# Side-chain replacements in a nanobody designed against an anti-sigma factor antagonist

Target, anti-sigma factor antagonist: MPAYHDTDAAFGMRAPHPEDPRVVALWGELDILAAHHLADRLQNLFPGQGGTLVADLRDVTFLDCSGLSMLLRVQERLRARQARLILVLTDPFLLRVIRLAGLADALRVAADLDSALSWPTRDVPA

Starting nanobody (VHH), numbered sequentially along the chain: QVQLVESGGGLVQAGGSLRLSCAASGSISSFILTGWYRQAPGKQRELVAAIVNSGGTAYADSVKGRFTLSRDNAKNTVYLQMNSLKPEDTAVYYCNVLAGGGYWGQGTQVTVSS

All structures and effects described here are computed predictions rather than measurements, and real binding may differ.

## CDR3 and the surface around target C65

The first step, N96V in the binder's CDR3, is expected to reduce affinity sharply. N96 rests against target C65 and hydrogen-bonds to its backbone. Valine still touches C65 but has no polar group to make that bond, a likely cause of the decline. Binder L33 also loses contact with target C65, and binder A50 with target V97. The starting design remains the parent sequence, on which each replacement is made until one improves on it.

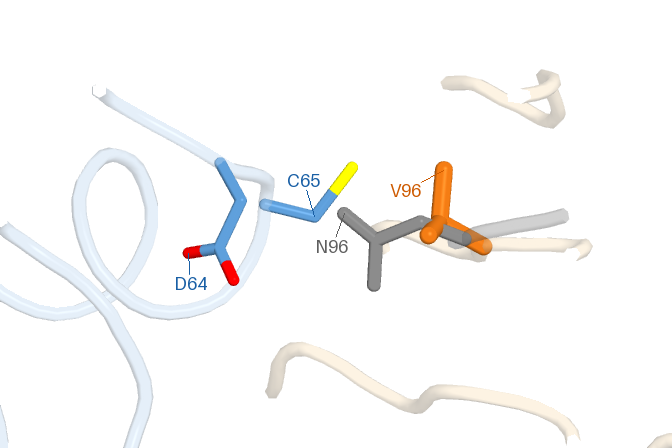
Close-up of N96V, with the old side chain in gray, the new one in orange, and target D64 and C65 in blue. Here and below, any dashes link polar atoms that lie close in one sampled model; the text follows the consensus of the predictions, so the two can differ.

L98Y, also in CDR3, is expected to cause a large drop in affinity. The parent leucine lies against C65 and S69 on a target helix, whereas the tyrosine variant has no reliably predicted binding arrangement. The site may need the particular size and shape of leucine.

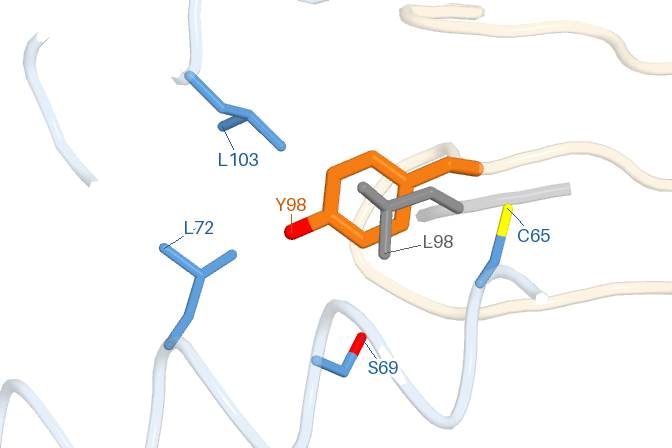
L98Y shown with target C65, S69, L72 and L103.

With N96L, a steep reduction in affinity is expected. Leucine is close to asparagine in size, but its side chain cannot hydrogen-bond to the backbone of target C65. The variant cannot be placed on the target with confidence, so this explanation rests on chemistry alone.

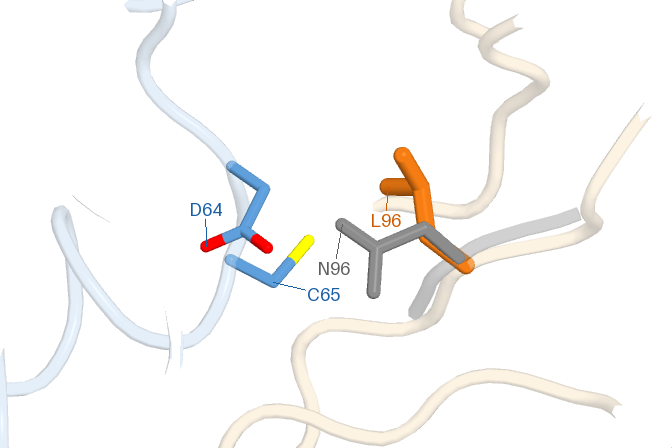
N96L shown with target D64 and C65.

The replacement L98V is expected to reduce affinity greatly. Valine is shorter than leucine and branches nearer the backbone, so it may fail to reach target C65 and S69. The predicted complex is too uncertain to confirm this, but hydrophobicity alone appears insufficient here.

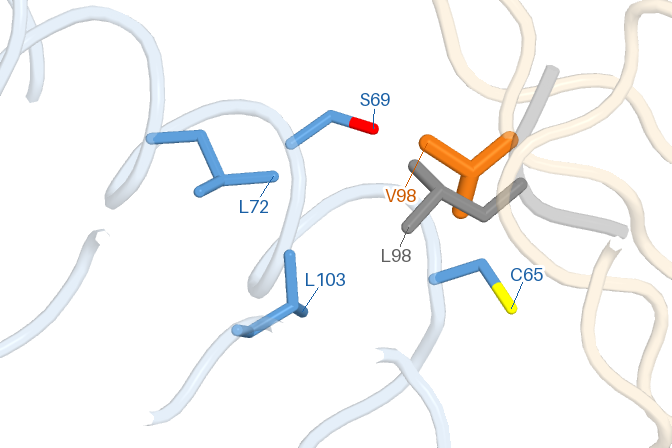
Close-up of L98V with target C65, S69, L72 and L103.

For N96R, the expectation is much lower affinity. A compact amide bonded to the backbone of target C65 gives way to a long, positively charged side chain, and no dependable binding geometry emerges. Arginine probably cannot reproduce that close interaction, and the neighboring acidic target residue D64 does not appear to compensate.

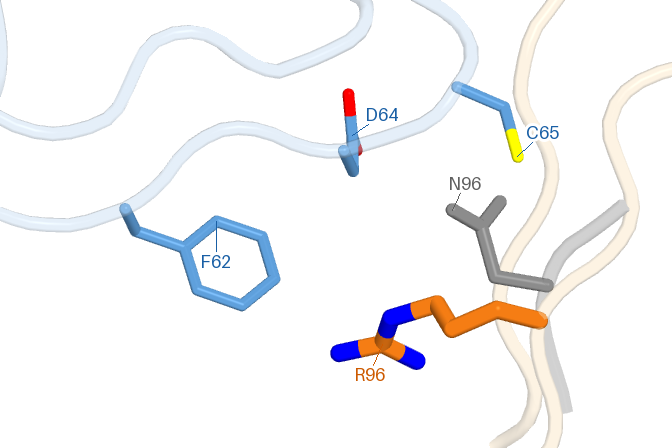
N96R shown with target F62, D64 and C65.

Further along CDR3, G102L is expected to reduce affinity substantially. The glycine only grazes target C65, S66 and S69, and with leucine the binder's placement becomes uncertain. There may be too little room for a bulky side chain between the loop and the helix.

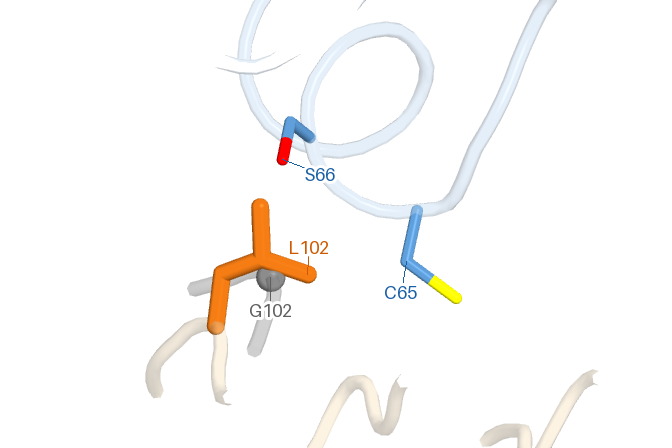
G102L alongside target C65 and S66.

## CDR1 and CDR3 on either side of target C65

In CDR1, L33S is expected to bring a large loss of affinity. L33 spans target C65 and V97, linking two helical segments of the site. Serine is small and polar and would presumably leave this nonpolar surface poorly covered, although the variant's own contacts cannot be assigned reliably.

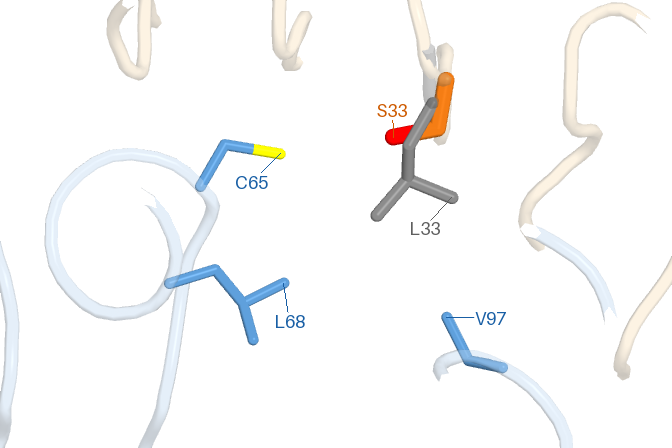
The L33S variant laid onto the parent's pose, with target C65, L68 and V97.

Back in CDR3, N96D is expected to leave affinity about the same. Aspartate keeps the packing against target C65 and the hydrogen bond to its backbone, while placing a negative charge near that of target D64. Binder R45 also gains packing against target D31. Aspartate and asparagine share a shape and a side-chain oxygen that valine, leucine and arginine lack, which suggests that this position needs a short hydrogen-bond acceptor. The parent sequence keeps N96.

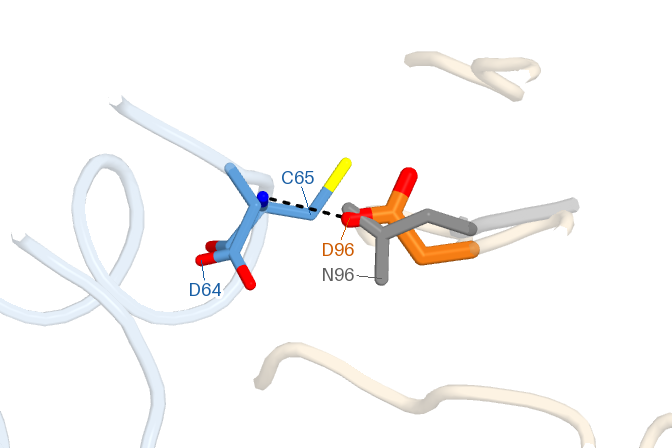
Close-up of N96D with target D64 and C65.

The CDR1 replacement L33Y is expected to reduce affinity. Tyrosine retains the contacts with target C65 and V97 and extends to L68, and binder Y37 gains packing against target L63. However, binder V52 parts from target A101, and hydrogen bonds are lost between binder G100 and target S69 and between binder W104 and target D64. The larger ring seems to fit only by disturbing other parts of the interface.

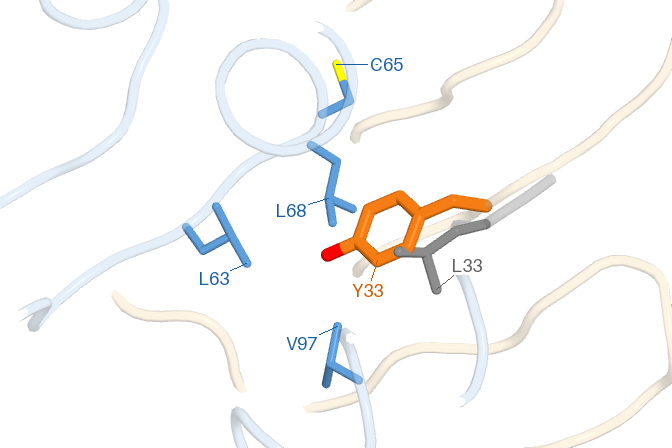
L33Y shown with target L63, C65, L68 and V97.

## The CDR loops along the target helices

G56D, in CDR2, is expected to enhance affinity. The glycine has no consistent contact with the target, whereas aspartate lies against L100 on a target helix. No salt bridge or hydrogen bond to the target appears for the new side chain, so the benefit may come from added packing or an effect on loop shape. G56D is carried forward into the parent sequence.

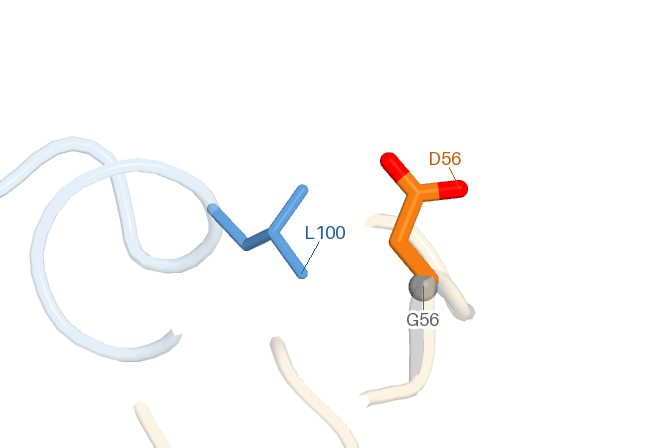
G56D alongside target L100.

On this background, G100P in CDR3 is expected to reduce affinity severely. Binder G100 hydrogen-bonds through its backbone to target S69, and the proline variant yields no trustworthy arrangement of the complex. Proline removes the backbone NH and restricts the angles the chain can adopt, either of which could disrupt that bond.

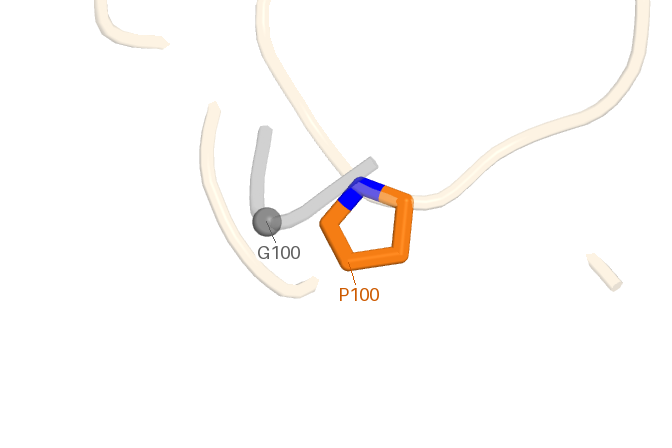
The G100P variant laid onto the parent's pose, with no target residue close enough to be drawn.

With L33I in CDR1, enhanced affinity is expected. Isoleucine preserves the packing against target C65 and V97 and also reaches A101. It has the same volume as leucine but branches differently, so it plausibly fills this nonpolar patch better, without the gap left by serine or the bulk of tyrosine. L33I joins G56D in the parent sequence.

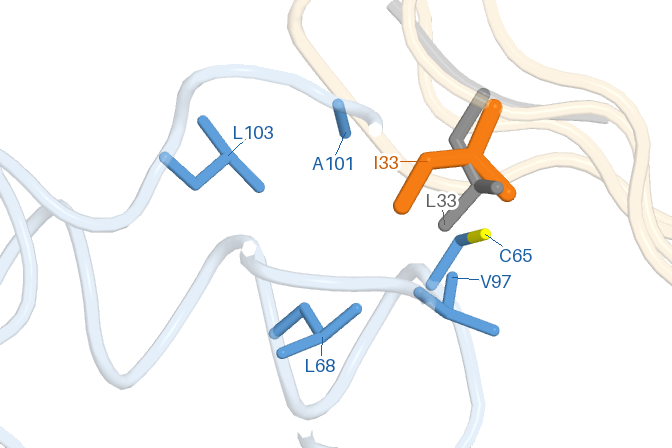
L33I shown with target C65, L68, V97, A101 and L103.

Little change in affinity is expected from T57I in CDR2. Threonine only brushes target L100, and isoleucine has similarly marginal contact with target R96 and L100. Extra hydrophobic surface probably achieves little this far out on the rim, and the replacement is not retained.

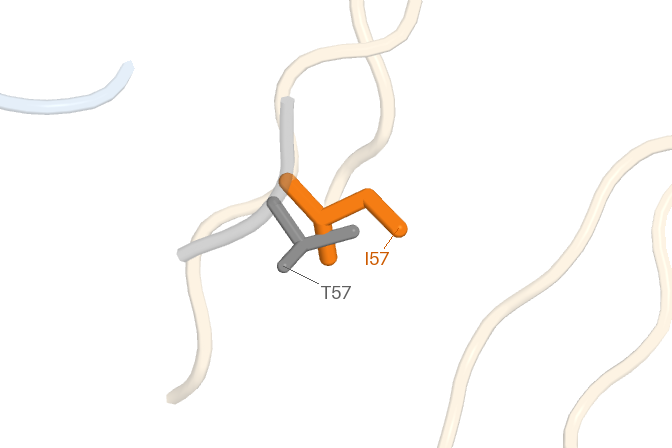
Close-up of T57I, with no target residue near enough to be shown.

The CDR3 step G102A is expected to leave affinity essentially unchanged. Where glycine skims the helix, alanine packs against target C65 and S66, suggesting room for a methyl group though not for leucine. Binder R45 regains a salt bridge to target E29, present at the start but absent in the current parent, and packs against target D31. Meanwhile, binder Y37 loses its hydrogen bond to the target L63 backbone, binder Q44 its hydrogen bond to target E29, and binder W104 its packing against target F62. These changes may cancel out, and G102 stays.

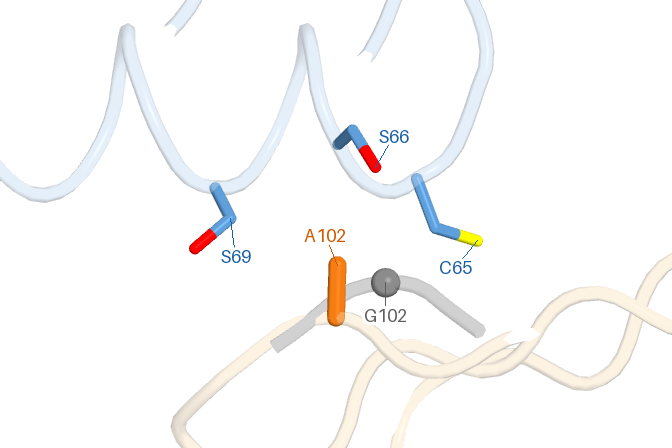
G102A alongside target C65, S66 and S69.

In CDR2, V52F is expected to reduce affinity by a wide margin. Valine sits against target L100 and A101, and phenylalanine extends this contact to V97. At the same time, binder I33 and A50 lose their hold on V97, and binder I32 shifts from target L103 to A101. The ring appears to gain its contact by displacing neighbors that already cover this helix.

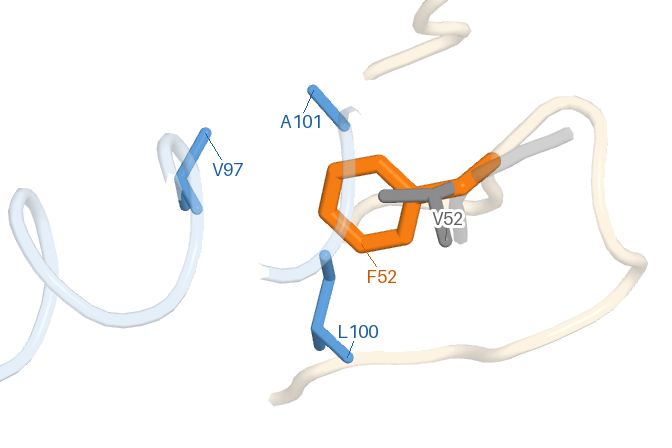
V52F shown with target V97, L100 and A101.

A major reduction in affinity is expected for L98W in CDR3. Leucine's packing against target C65 and S69 gives way to a poorly defined complex. Together with the tyrosine and valine results, this points to a closely fitted site that accepts neither an aromatic ring nor a shorter branched chain.

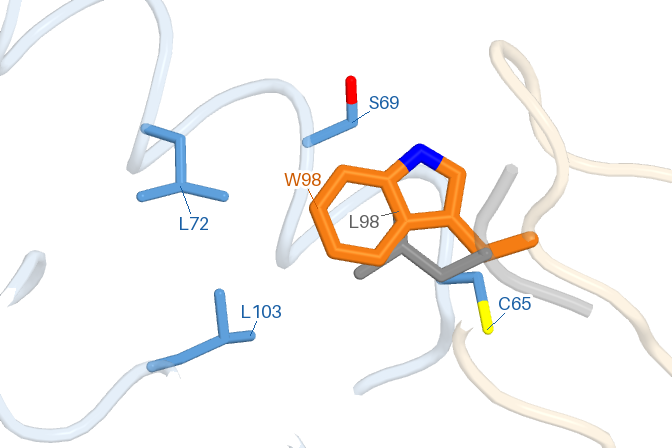
L98W alongside target C65, S69, L72 and L103.

## CDR2 near target L100

S54T is expected to have no appreciable effect on affinity. Serine and threonine alike make only glancing contact with target L100, so the added methyl group seems to find little to pack against. The parent sequence keeps S54.

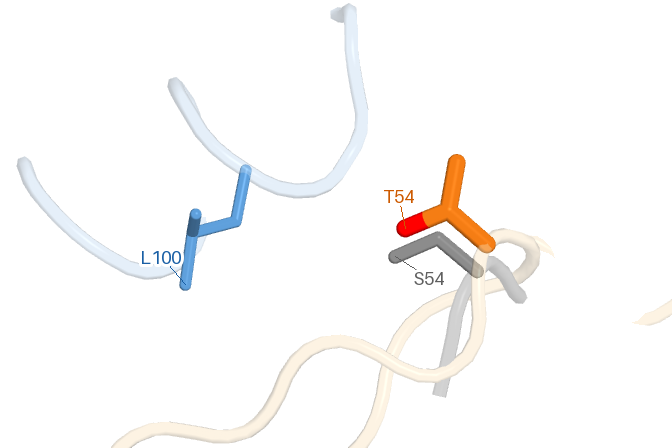
Close-up of S54T with target L100.

For T57R, affinity is expected to stay about level. Threonine lies at the fringe of target L100, and arginine only grazes target R96 and L100. Since neither a hydrophobic nor a positively charged replacement makes much difference, this side chain probably contributes little to the interface. T57 is retained.

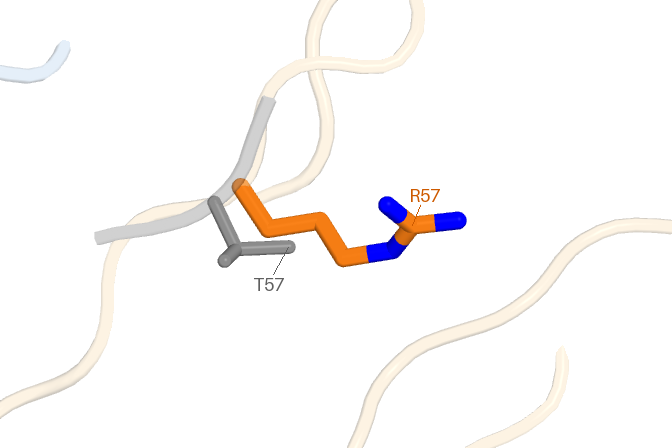
Close-up of T57R, with no target residue close enough to be drawn.

## The interface as a whole

The best design carries L33I and G56D. Its interface is predicted with confidence, and it is expected to have higher affinity than the starting nanobody.

Final sequence: QVQLVESGGGLVQAGGSLRLSCAASGSISSFIITGWYRQAPGKQRELVAAIVNSGDTAYADSVKGRFTLSRDNAKNTVYLQMNSLKPEDTAVYYCNVLAGGGYWGQGTQVTVSS

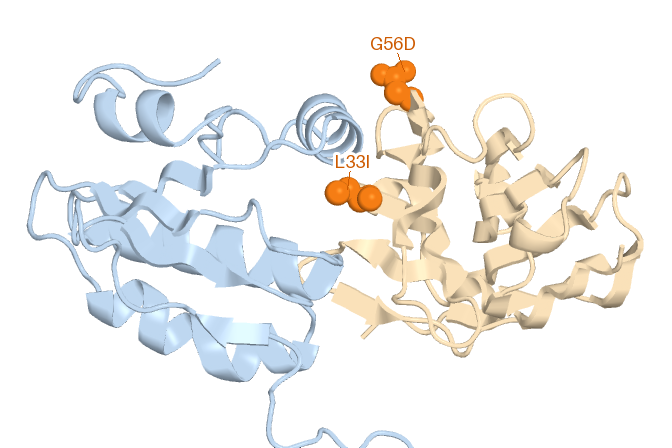
The whole final complex, with the target in pale blue, the binder in pale orange, and the side chains changed by L33I and G56D as orange spheres.

The predictions favor a binder that covers the target's helices with closely fitted aliphatic side chains. Isoleucine is the best residue tried at binder position 33, where it meets target C65, V97 and A101. Leucine is favored at 98, against target C65 and S69, and valine at 52, against target L100 and A101. Aspartate is preferred to glycine at 56, where it adds contact with target L100.

Hydrogen bonds appear to locate this packing. The predictions favor a short acceptor at binder position 96, asparagine or aspartate, for the backbone of target C65. They also favor glycine over proline at binder position 100, whose backbone bonds to target S69.

Other binder residues complete the modelled interface, although their preferences are untested. Framework Y37 and W104 cover target F62 and D64, with hydrogen bonds to the L63 backbone and to D64, respectively. Binder Q44 bonds to target E29 and T61, while binder L47, A58 and A60 surround target F93.

The changes to avoid, on these predictions, are aromatic rings at binder positions 33, 52 and 98, shorter side chains at 33 and 98, nonpolar or long basic residues at 96, proline at 100 and bulk at 102. Positions 54 and 57 tolerate the replacements tried, and 102 tolerates alanine, without expected gain. Overall, the predictions favor modest additions of contact that leave the surrounding packing and hydrogen bonds in place.